Scientist: The target is the self-incompatibility protein S1-like from Cornus florida: MNELLLVESIVIARVQVLMINDIPDLTPVTFHCQSQGRDLGVRNVPTNGPVEWYMDIYNTKNEAAYCDLRYRDLHGSLDIYETKRDYRTGRCRNNQCLWSVRKDGLYLYNKKADIYEFQFGWEVNQ

The starting nanobody, numbered sequentially along its chain, is: QVKLEESGGGSVQAGGSLRLSCAASGHTYRIITMGWFRQVPGKEREGVARIHRIFGFTWYADSVRDRFTISQDNAKNTVYLQMNSLKLEDTAIYYCTLNMLGPDDSGGEKRVWGQGTQVTVSS

Predicted starting complex, target first:
């Protein structure tokens, strides 16, 4: 903590968020993410394509990143990262959150078990 | 019908080096990770090293960190394990392994194992 106590948030970690389109067809997945209040723009990502960014985690805030994903007639809207859920619990080990986007939903990599684990199922657009 | 073909095993004196190779062939759909486990007869198989195909992140067992290096050639679906400063305790059968998505996207990952290659370190 800065001794001046004109309190500024201090970065305590830098977290890498990576998402990969693992759906094995030519139809891209559309990613639209907002990270710490910043719109990252719309990305149309082909199979095997990644989306990646970094988040600075502060000692005084609950940081979040939110994504809207679309694939054909399916969509998903979720907090892809949140400090309480992911940093404090160690869910994203080594400050790396690795997501796999699949036909049935979104998976988060468990490095200890060496497996992607299901987190979120797609919803159908009407 | 995915097959893993291992090569590069053999005998070496302590302090020496060996390089293992493992190539995946057949219906390799979407490989997620490739890596190596080892087993001393009568003991449980233990993880040695692995690499994530897309992101290139590596993991190493503590007992081999800084002595072993895993690398890959994704165009050939091949992984390599450079083993330096070998110790008597590194003597084991080394198994190549991979995780891949199944072709039907049922959400399940499939682990495939090689036949194993013997590494023997002598004093």
């Amino acid at each position: 903590m800065n001794e001046l106590l004109l309190v500024e948030s201090i970065v305590i970690a830098r977290v890498q968020v990576l998402m990969i389109n693992d759906i094995p067809d030519l139809t891209p997945v559309t990613f639209h993410c907002q990270s710490q209040g910043r719109d990252l723009g719309v990305r149309n990502v082909p199979t095997n394509g990644p989306v990646e960014w970094y988040m600075d985690i502060y000692n005084t805030k609950n940081e979040a990143a939110y994504c809207d994903l679309r694939y054909r007639d399916l969509h998903g809207s979720l907090d892809i990262y949140e400090t309480k859920r992911d940093y404090r619990t160690g869910r994203c080990r080594n400050n790396q959150c690795l997501w796999s986007v699949r036909k049935d939903g979104l998976y988060l990599y468990n490095k200890k078990a060496d497996i992607y684990e299901f987190q979120f199922g797609w919803e159908v657009n009407q | 019908q995915v097959k893993l073909e291992e090569s590069g095993g053999g005998s070496v004196q302590a302090g020496g080096s060996l390089r293992l190779s493992c190539a995946a062939s057949g219906h390799t759909y979407r490989i997620i990770t490739m890596g190596w486990f080892r087993q001393v007869p009568g003991k449980e198989r233990e993880g040695v090293a692995r690499i994530h195909r897309i992101f290139g992140f590596t993991w190493y067992a503590d007992s081999v960190r800084d002595r072993f290096t895993i690398s890959q050639d994704n165009a050939k679906n091949t992984v390599y394990l450079q083993m330096n400063s070998l110790k008597l305790e590194d003597t084991a059968i080394y198994y190549c392994t991979l995780n891949m998505l199944g072709p039907d996207d049922s959400g399940g990952e499939k682990r495939v194992w090689g036949q194993g290659t013997q590494v023997t370190v002598s004093s």

Colleague: Every structure and binding outcome here is predicted by a model, not measured.

Scientist: The first variant puts tyrosine in place of both Arg30 and Phe55. The arginine touches the target's Pro24 and hydrogen-bonds to Thr47, Asn48 and the Asp22 backbone; the phenylalanine rests on target Leu18, Ile20 and Leu98. Is this predicted to strengthen or weaken binding?

Colleague: Predicted to weaken it, so the starting design remains our template. No reliable pose emerges, but losing arginine's hydrogen bonds may contribute.

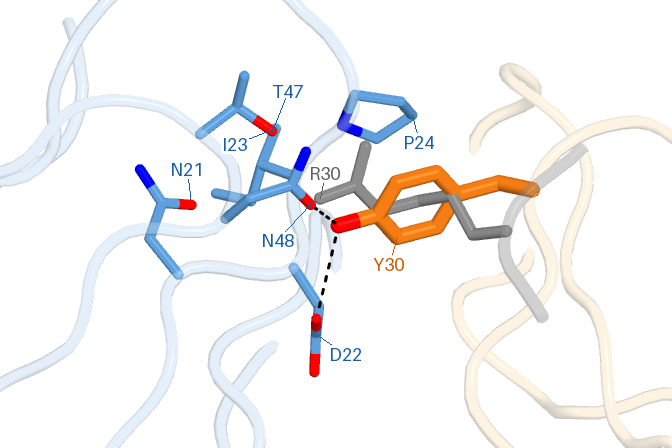
Tyrosine (orange) in place of Arg30 (gray), with target Asp22, Pro24, Thr47 and Asn48 (blue). Throughout, dashed lines are the polar contacts of just the one model drawn; the text counts only contacts that most of the models share.

Scientist: Take tyrosine in place of Phe55 again, with valine in place of Thr33, which hydrogen-bonds to target Asp114. If built, would it beat the template?

Colleague: Probably not; it's predicted to fall far short. Its placement is uncertain. Valine lacks threonine's bonding hydroxyl, though Tyr55 could also be responsible.

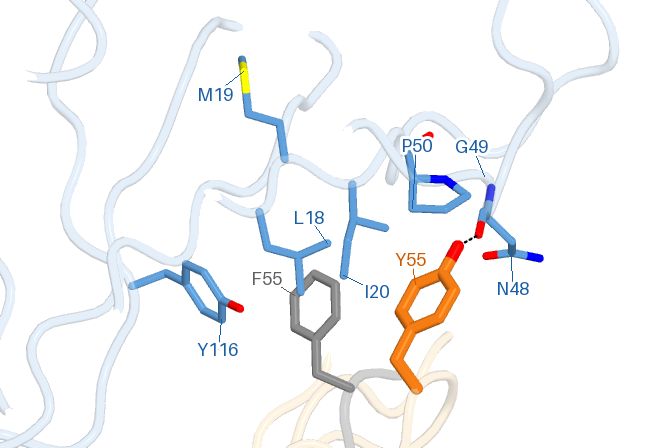
Tyrosine in place of Phe55, with target Leu18 and Ile20.

Scientist: Now isoleucine replaces Phe55, and threonine replaces Leu101, which lies against target Asp22 and Arg102. Does this outperform the template?

Colleague: No, it's predicted to underperform, with no dependable pose. Both changes reduce nonpolar surface, but I can't say which matters.

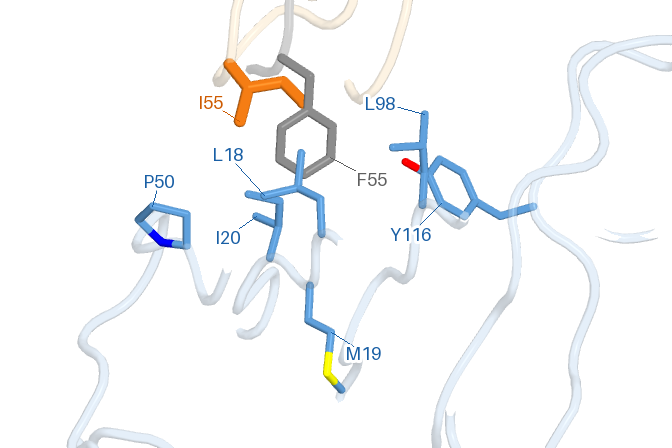
Isoleucine in place of Phe55, with target Leu18, Ile20 and Leu98.

Scientist: Quick check on valine in place of Tyr29 and glutamine in place of Arg30, CDR1 residues that both touch target Pro24: gain, loss, or wash?

Colleague: A predicted loss. The contacts can't be read reliably, but shorter, neutral glutamine may not sustain arginine's hydrogen bonds.

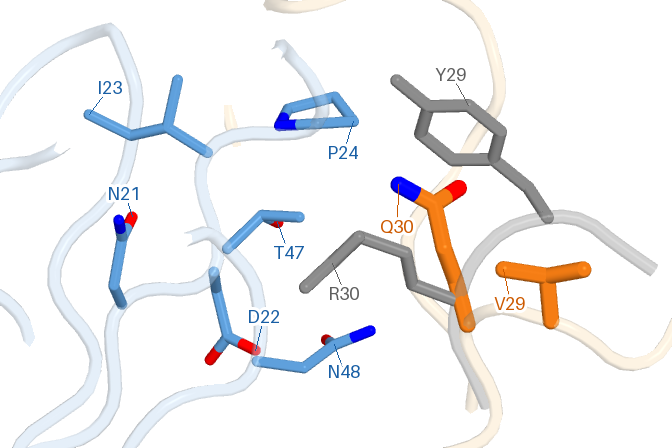
Glutamine in place of Arg30 and valine in place of Tyr29, with target Asp22, Pro24 and Asn48.

Scientist: Judge phenylalanine in place of Tyr29, with aspartate in place of Glu109 in CDR3. The glutamate forms a salt bridge with target Arg102 and hydrogen-bonds to the Tyr116 backbone. Does binding drop?

Colleague: No, predicted binding climbs, and this becomes the template. Asp109 keeps both interactions and settles against target Ile115 and Tyr116, while the binder's Gly107 backbone gains a hydrogen bond to target Tyr107. Phe29 has no consistent partner here. The shorter acid may draw CDR3 closer, though neither change is tested alone.

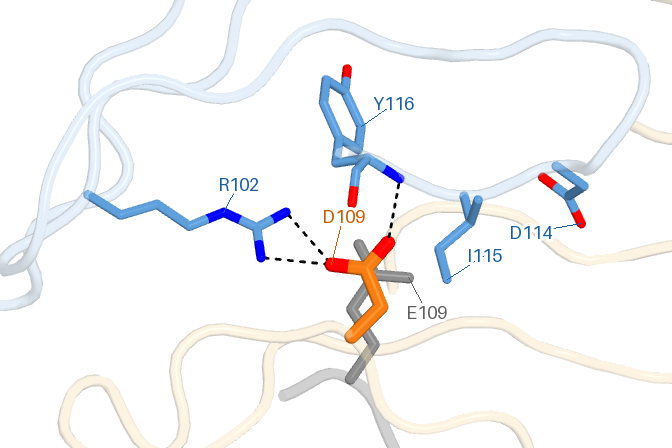
Aspartate in place of Glu109, with target Arg102, Ile115 and Tyr116.

Scientist: Next, alanine replaces Phe55, now on target Leu18 and Ile20. Phenylalanine replaces Gly107, with its backbone bond, and arginine replaces Gly108, which grazes target Arg102 and Tyr107. Is that predicted to strengthen or weaken binding?

Colleague: Predicted to strengthen it, so all three carry forward. Phe107 lies against target Lys103 and Asp104, its backbone bonding to Arg102, which the binder's Arg108 only brushes. Ala55 touches target Leu98. Binder Thr33 and Phe57 gain contact with target Tyr109, and Phe57 with target Lys111. The added packing plausibly helps, but the credit can't be divided.

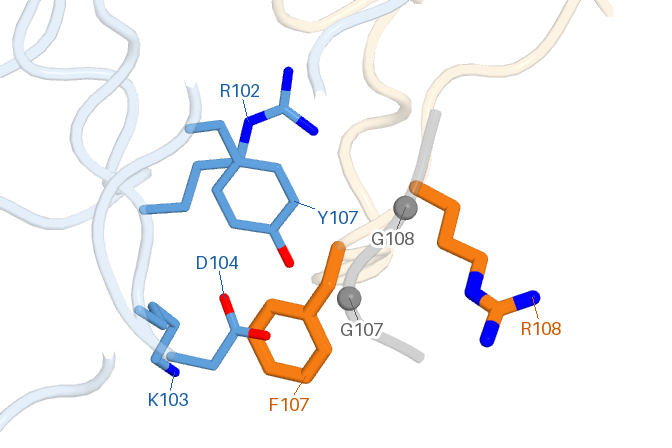
Phenylalanine and arginine in place of Gly107 and Gly108, with target Arg102, Lys103, Asp104 and Tyr107.

Scientist: Suppose valine replaces Ile54, which touches target Ile20, and glycine replaces Arg111, which forms a salt bridge with target Asp114. Would that beat the template?

Colleague: Probably not; it's expected to fall far short. There's no trustworthy pose, but glycine leaves no side chain to meet the target, and valine may reach Ile20 less well.

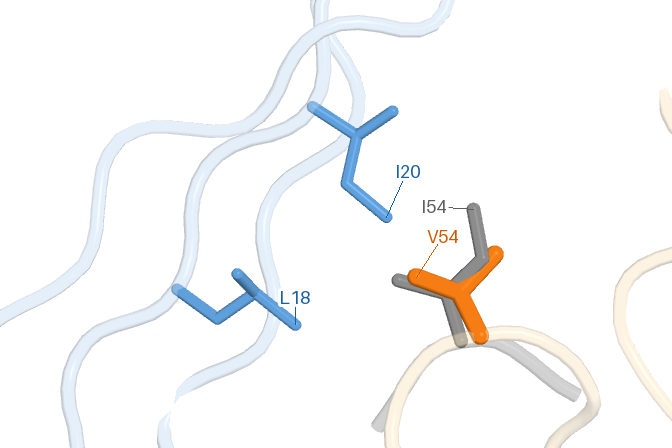
Valine in place of Ile54, laid onto the earlier design's pose, with target Leu18 and Ile20.

Scientist: What about histidine in place of that salt-bridging Arg111, and tyrosine in place of Met100, which has no lasting target contact? Does it outperform the template?

Colleague: Yes, it's predicted to, and it becomes the template. His111 hydrogen-bonds to the target's Asp114 backbone and rests on Ile115; Tyr100 still has no regular partner. Binder Asn99 engages Asp114 more fully, and the Phe107 backbone gains a bond to target Tyr107. A closer fit may outweigh the lost salt bridge, although Tyr100 could help indirectly.

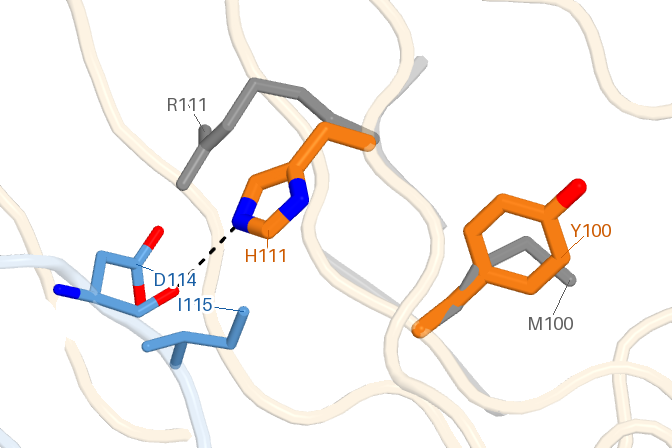
Histidine in place of Arg111 and tyrosine in place of Met100, with target Asp114 and Ile115.

Scientist: Isoleucine replaces Leu101, on target Asp22 and Arg102. Glycine replaces Arg108, which now forms a salt bridge with target Asp104 and hydrogen-bonds to Tyr107. Gain, loss, or wash?

Colleague: A large predicted loss. Ile101 keeps the same partners, but Gly108 merely skims the target, and contacts elsewhere go, including Phe107's backbone bond to target Arg102. Losing arginine's interactions seems the likelier cause.

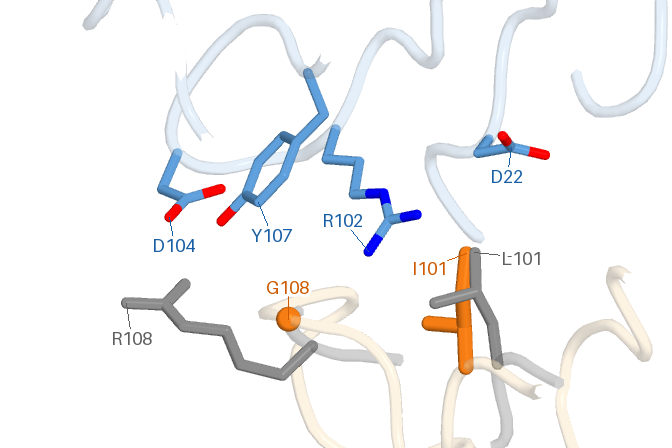
Isoleucine in place of Leu101 and glycine in place of Arg108, with target Asp22, Arg102, Asp104 and Tyr107.

Scientist: Judge tyrosine in place of Phe29, now nestled against target Asp22, Ile23, Pro24 and Asn48. Add glycine in place of Phe107, on target Lys103 and Asp104, and asparagine in place of Asp109, paired with target Arg102. Does binding drop?

Colleague: Yes, predicted binding drops sharply. No clear pose results, but removing both a packing ring and a salt-bridging charge could loosen CDR3.

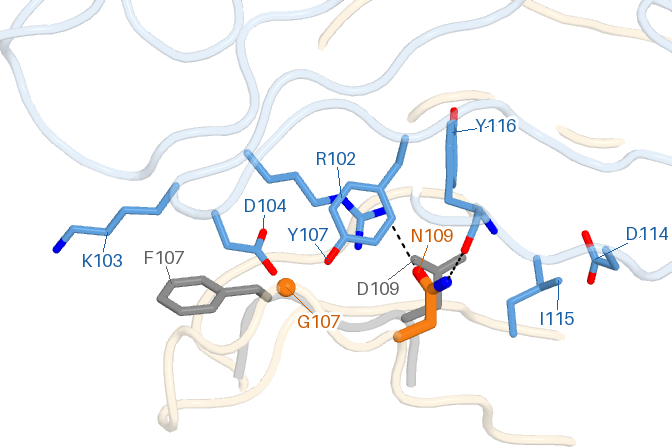
Asparagine in place of Asp109 and glycine in place of Phe107, with target Arg102, Lys103, Asp104 and Tyr116.

Scientist: Leucine replaces that same Phe29, and tryptophan replaces Arg50 in CDR2, which forms a salt bridge with target Asp114 and bonds to the Lys111 backbone. Is binding predicted to strengthen or weaken?

Colleague: Predicted to weaken greatly. Trp50 keeps the backbone bond and touches target Lys112 and Asp114, and binder Trp59 reaches target Lys111. That apparently can't offset the missing charge pair and Leu29's failure to hold contact.

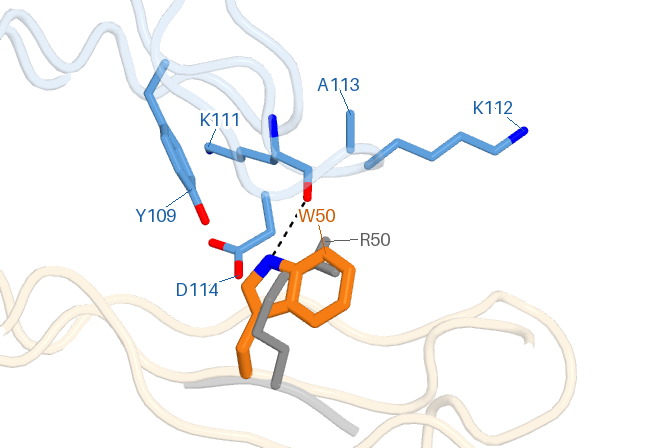
Tryptophan in place of Arg50, with target Lys111, Lys112 and Asp114.

Scientist: Suppose tyrosine replaces Arg50 instead, leucine replaces Ala55, on target Leu98, and methionine replaces Phe57, on target Gln96 and Lys111. Would that beat the template?

Colleague: Probably not; the prediction puts it far behind. Tyr50 touches target Asp114 without a salt bridge, Leu55 meets target Leu18 and Ile20, and Met57 makes only glancing contact. The binder shifts, and Phe29 loses most of its packing. The lost charge may matter again, alongside a reshaped CDR2.

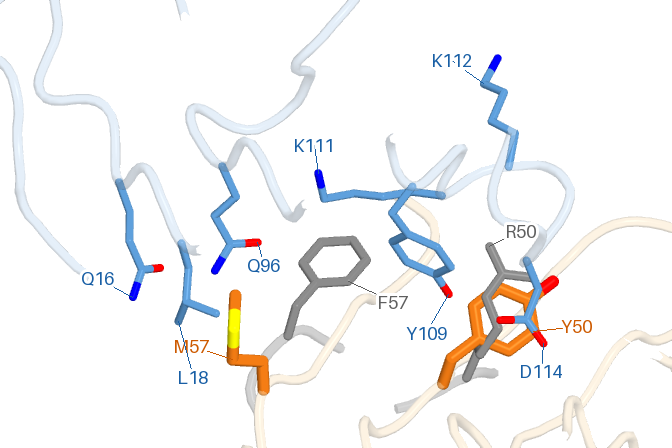
Methionine in place of Phe57 and tyrosine in place of Arg50, with target Gln96, Lys111 and Asp114.

Scientist: Tyrosine replaces Phe29, beside target Pro24; serine replaces Phe107, on target Lys103 and Asp104; and asparagine replaces His111, at target Asp114 and Ile115. Does this outperform the template?

Colleague: No, it's predicted to underperform badly. Ser107 keeps the backbone bonds without the ring's packing, Asn111 disengages, and Tyr29 holds only Pro24, adding a bond to its backbone. Binder Arg30 gains a bond to target Thr47, but Arg50 loses its bond to target Lys111. Thinner packing at several sites probably adds up.

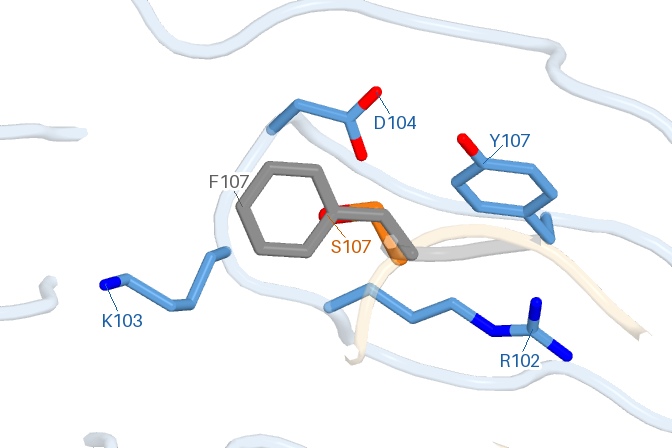
Serine in place of Phe107, with target Arg102, Lys103, Asp104 and Tyr107.

Scientist: Valine replaces Phe29 and isoleucine replaces Leu101, both neighbours of target Asp22. Serine replaces Asn99, which bonds to target Asp114's backbone and side chain. Gain, loss, or wash?

Colleague: A large computed loss. Val29 makes no stable contact and Ser99 hardly reaches Asp114, while Ile101 retains its partners. Valine and serine may simply be too short, though isoleucine isn't cleared.

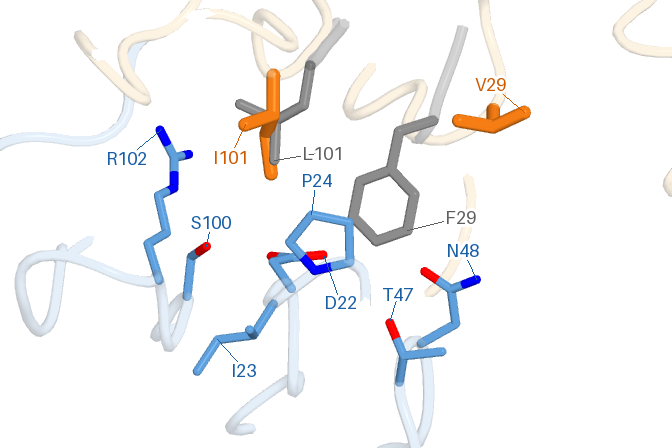
Isoleucine in place of Leu101 and valine in place of Phe29, with target Asp22, Pro24, Asn48 and Arg102.

Scientist: Judge asparagine in place of Phe107, on target Lys103 and Asp104, with serine in place of Asp109, which holds target Arg102, Ile115 and Tyr116. Does binding drop?

Colleague: Yes, modelled binding drops steeply. Asn107 adds hydrogen bonds to the Lys103 and Asp104 backbones, but Ser109 only brushes Arg102, and binder Phe29, Thr33 and Asn99 lose contacts. The new bonds apparently can't replace the salt bridge and packing.

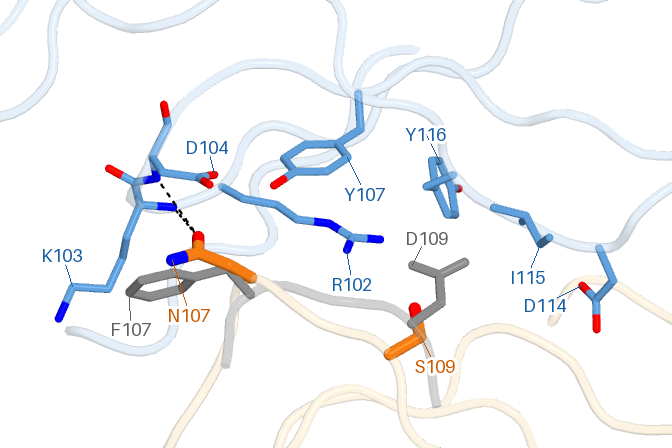
Asparagine in place of Phe107 and serine in place of Asp109, with target Arg102, Lys103, Asp104 and Tyr116.

Scientist: Which design comes out best overall?

Colleague: The template carrying Phe29, Ala55, Tyr100, Phe107, Arg108, Asp109 and His111. It's predicted to bind far better than the start, with a confidently modelled interface: QVKLEESGGGSVQAGGSLRLSCAASGHTFRIITMGWFRQVPGKEREGVARIHRIAGFTWYADSVRDRFTISQDNAKNTVYLQMNSLKLEDTAIYYCTLNYLGPDDSFRDKHVWGQGTQVTVSS

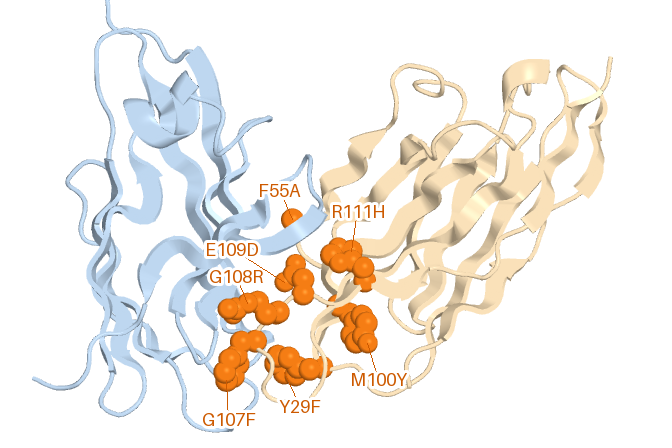
The final complex, target pale blue and binder pale orange, with side chains that differ from the start as orange spheres.

Scientist: So what does this target want from a binder?

Colleague: Every variant combines changes, so individual preferences are inferences. The predictions favor surrounding target Asp114 with polar partners: the binder's positive Arg50 and hydrogen-bonding Thr33, Asn99 and His111. They also favor complementary charges, with binder Asp109, Arg108 and Arg30 facing target Arg102, Asp104 and Asp22, respectively.

For packing, they favor phenylalanine at binder positions 29 and 107, with Ile54, Phe57 and Leu101 retained; alanine suffices at 55. They argue against neutral replacements for Arg50 or Asp109, and against shrinking the final side chains at 29, 99, 107, 108 or 111.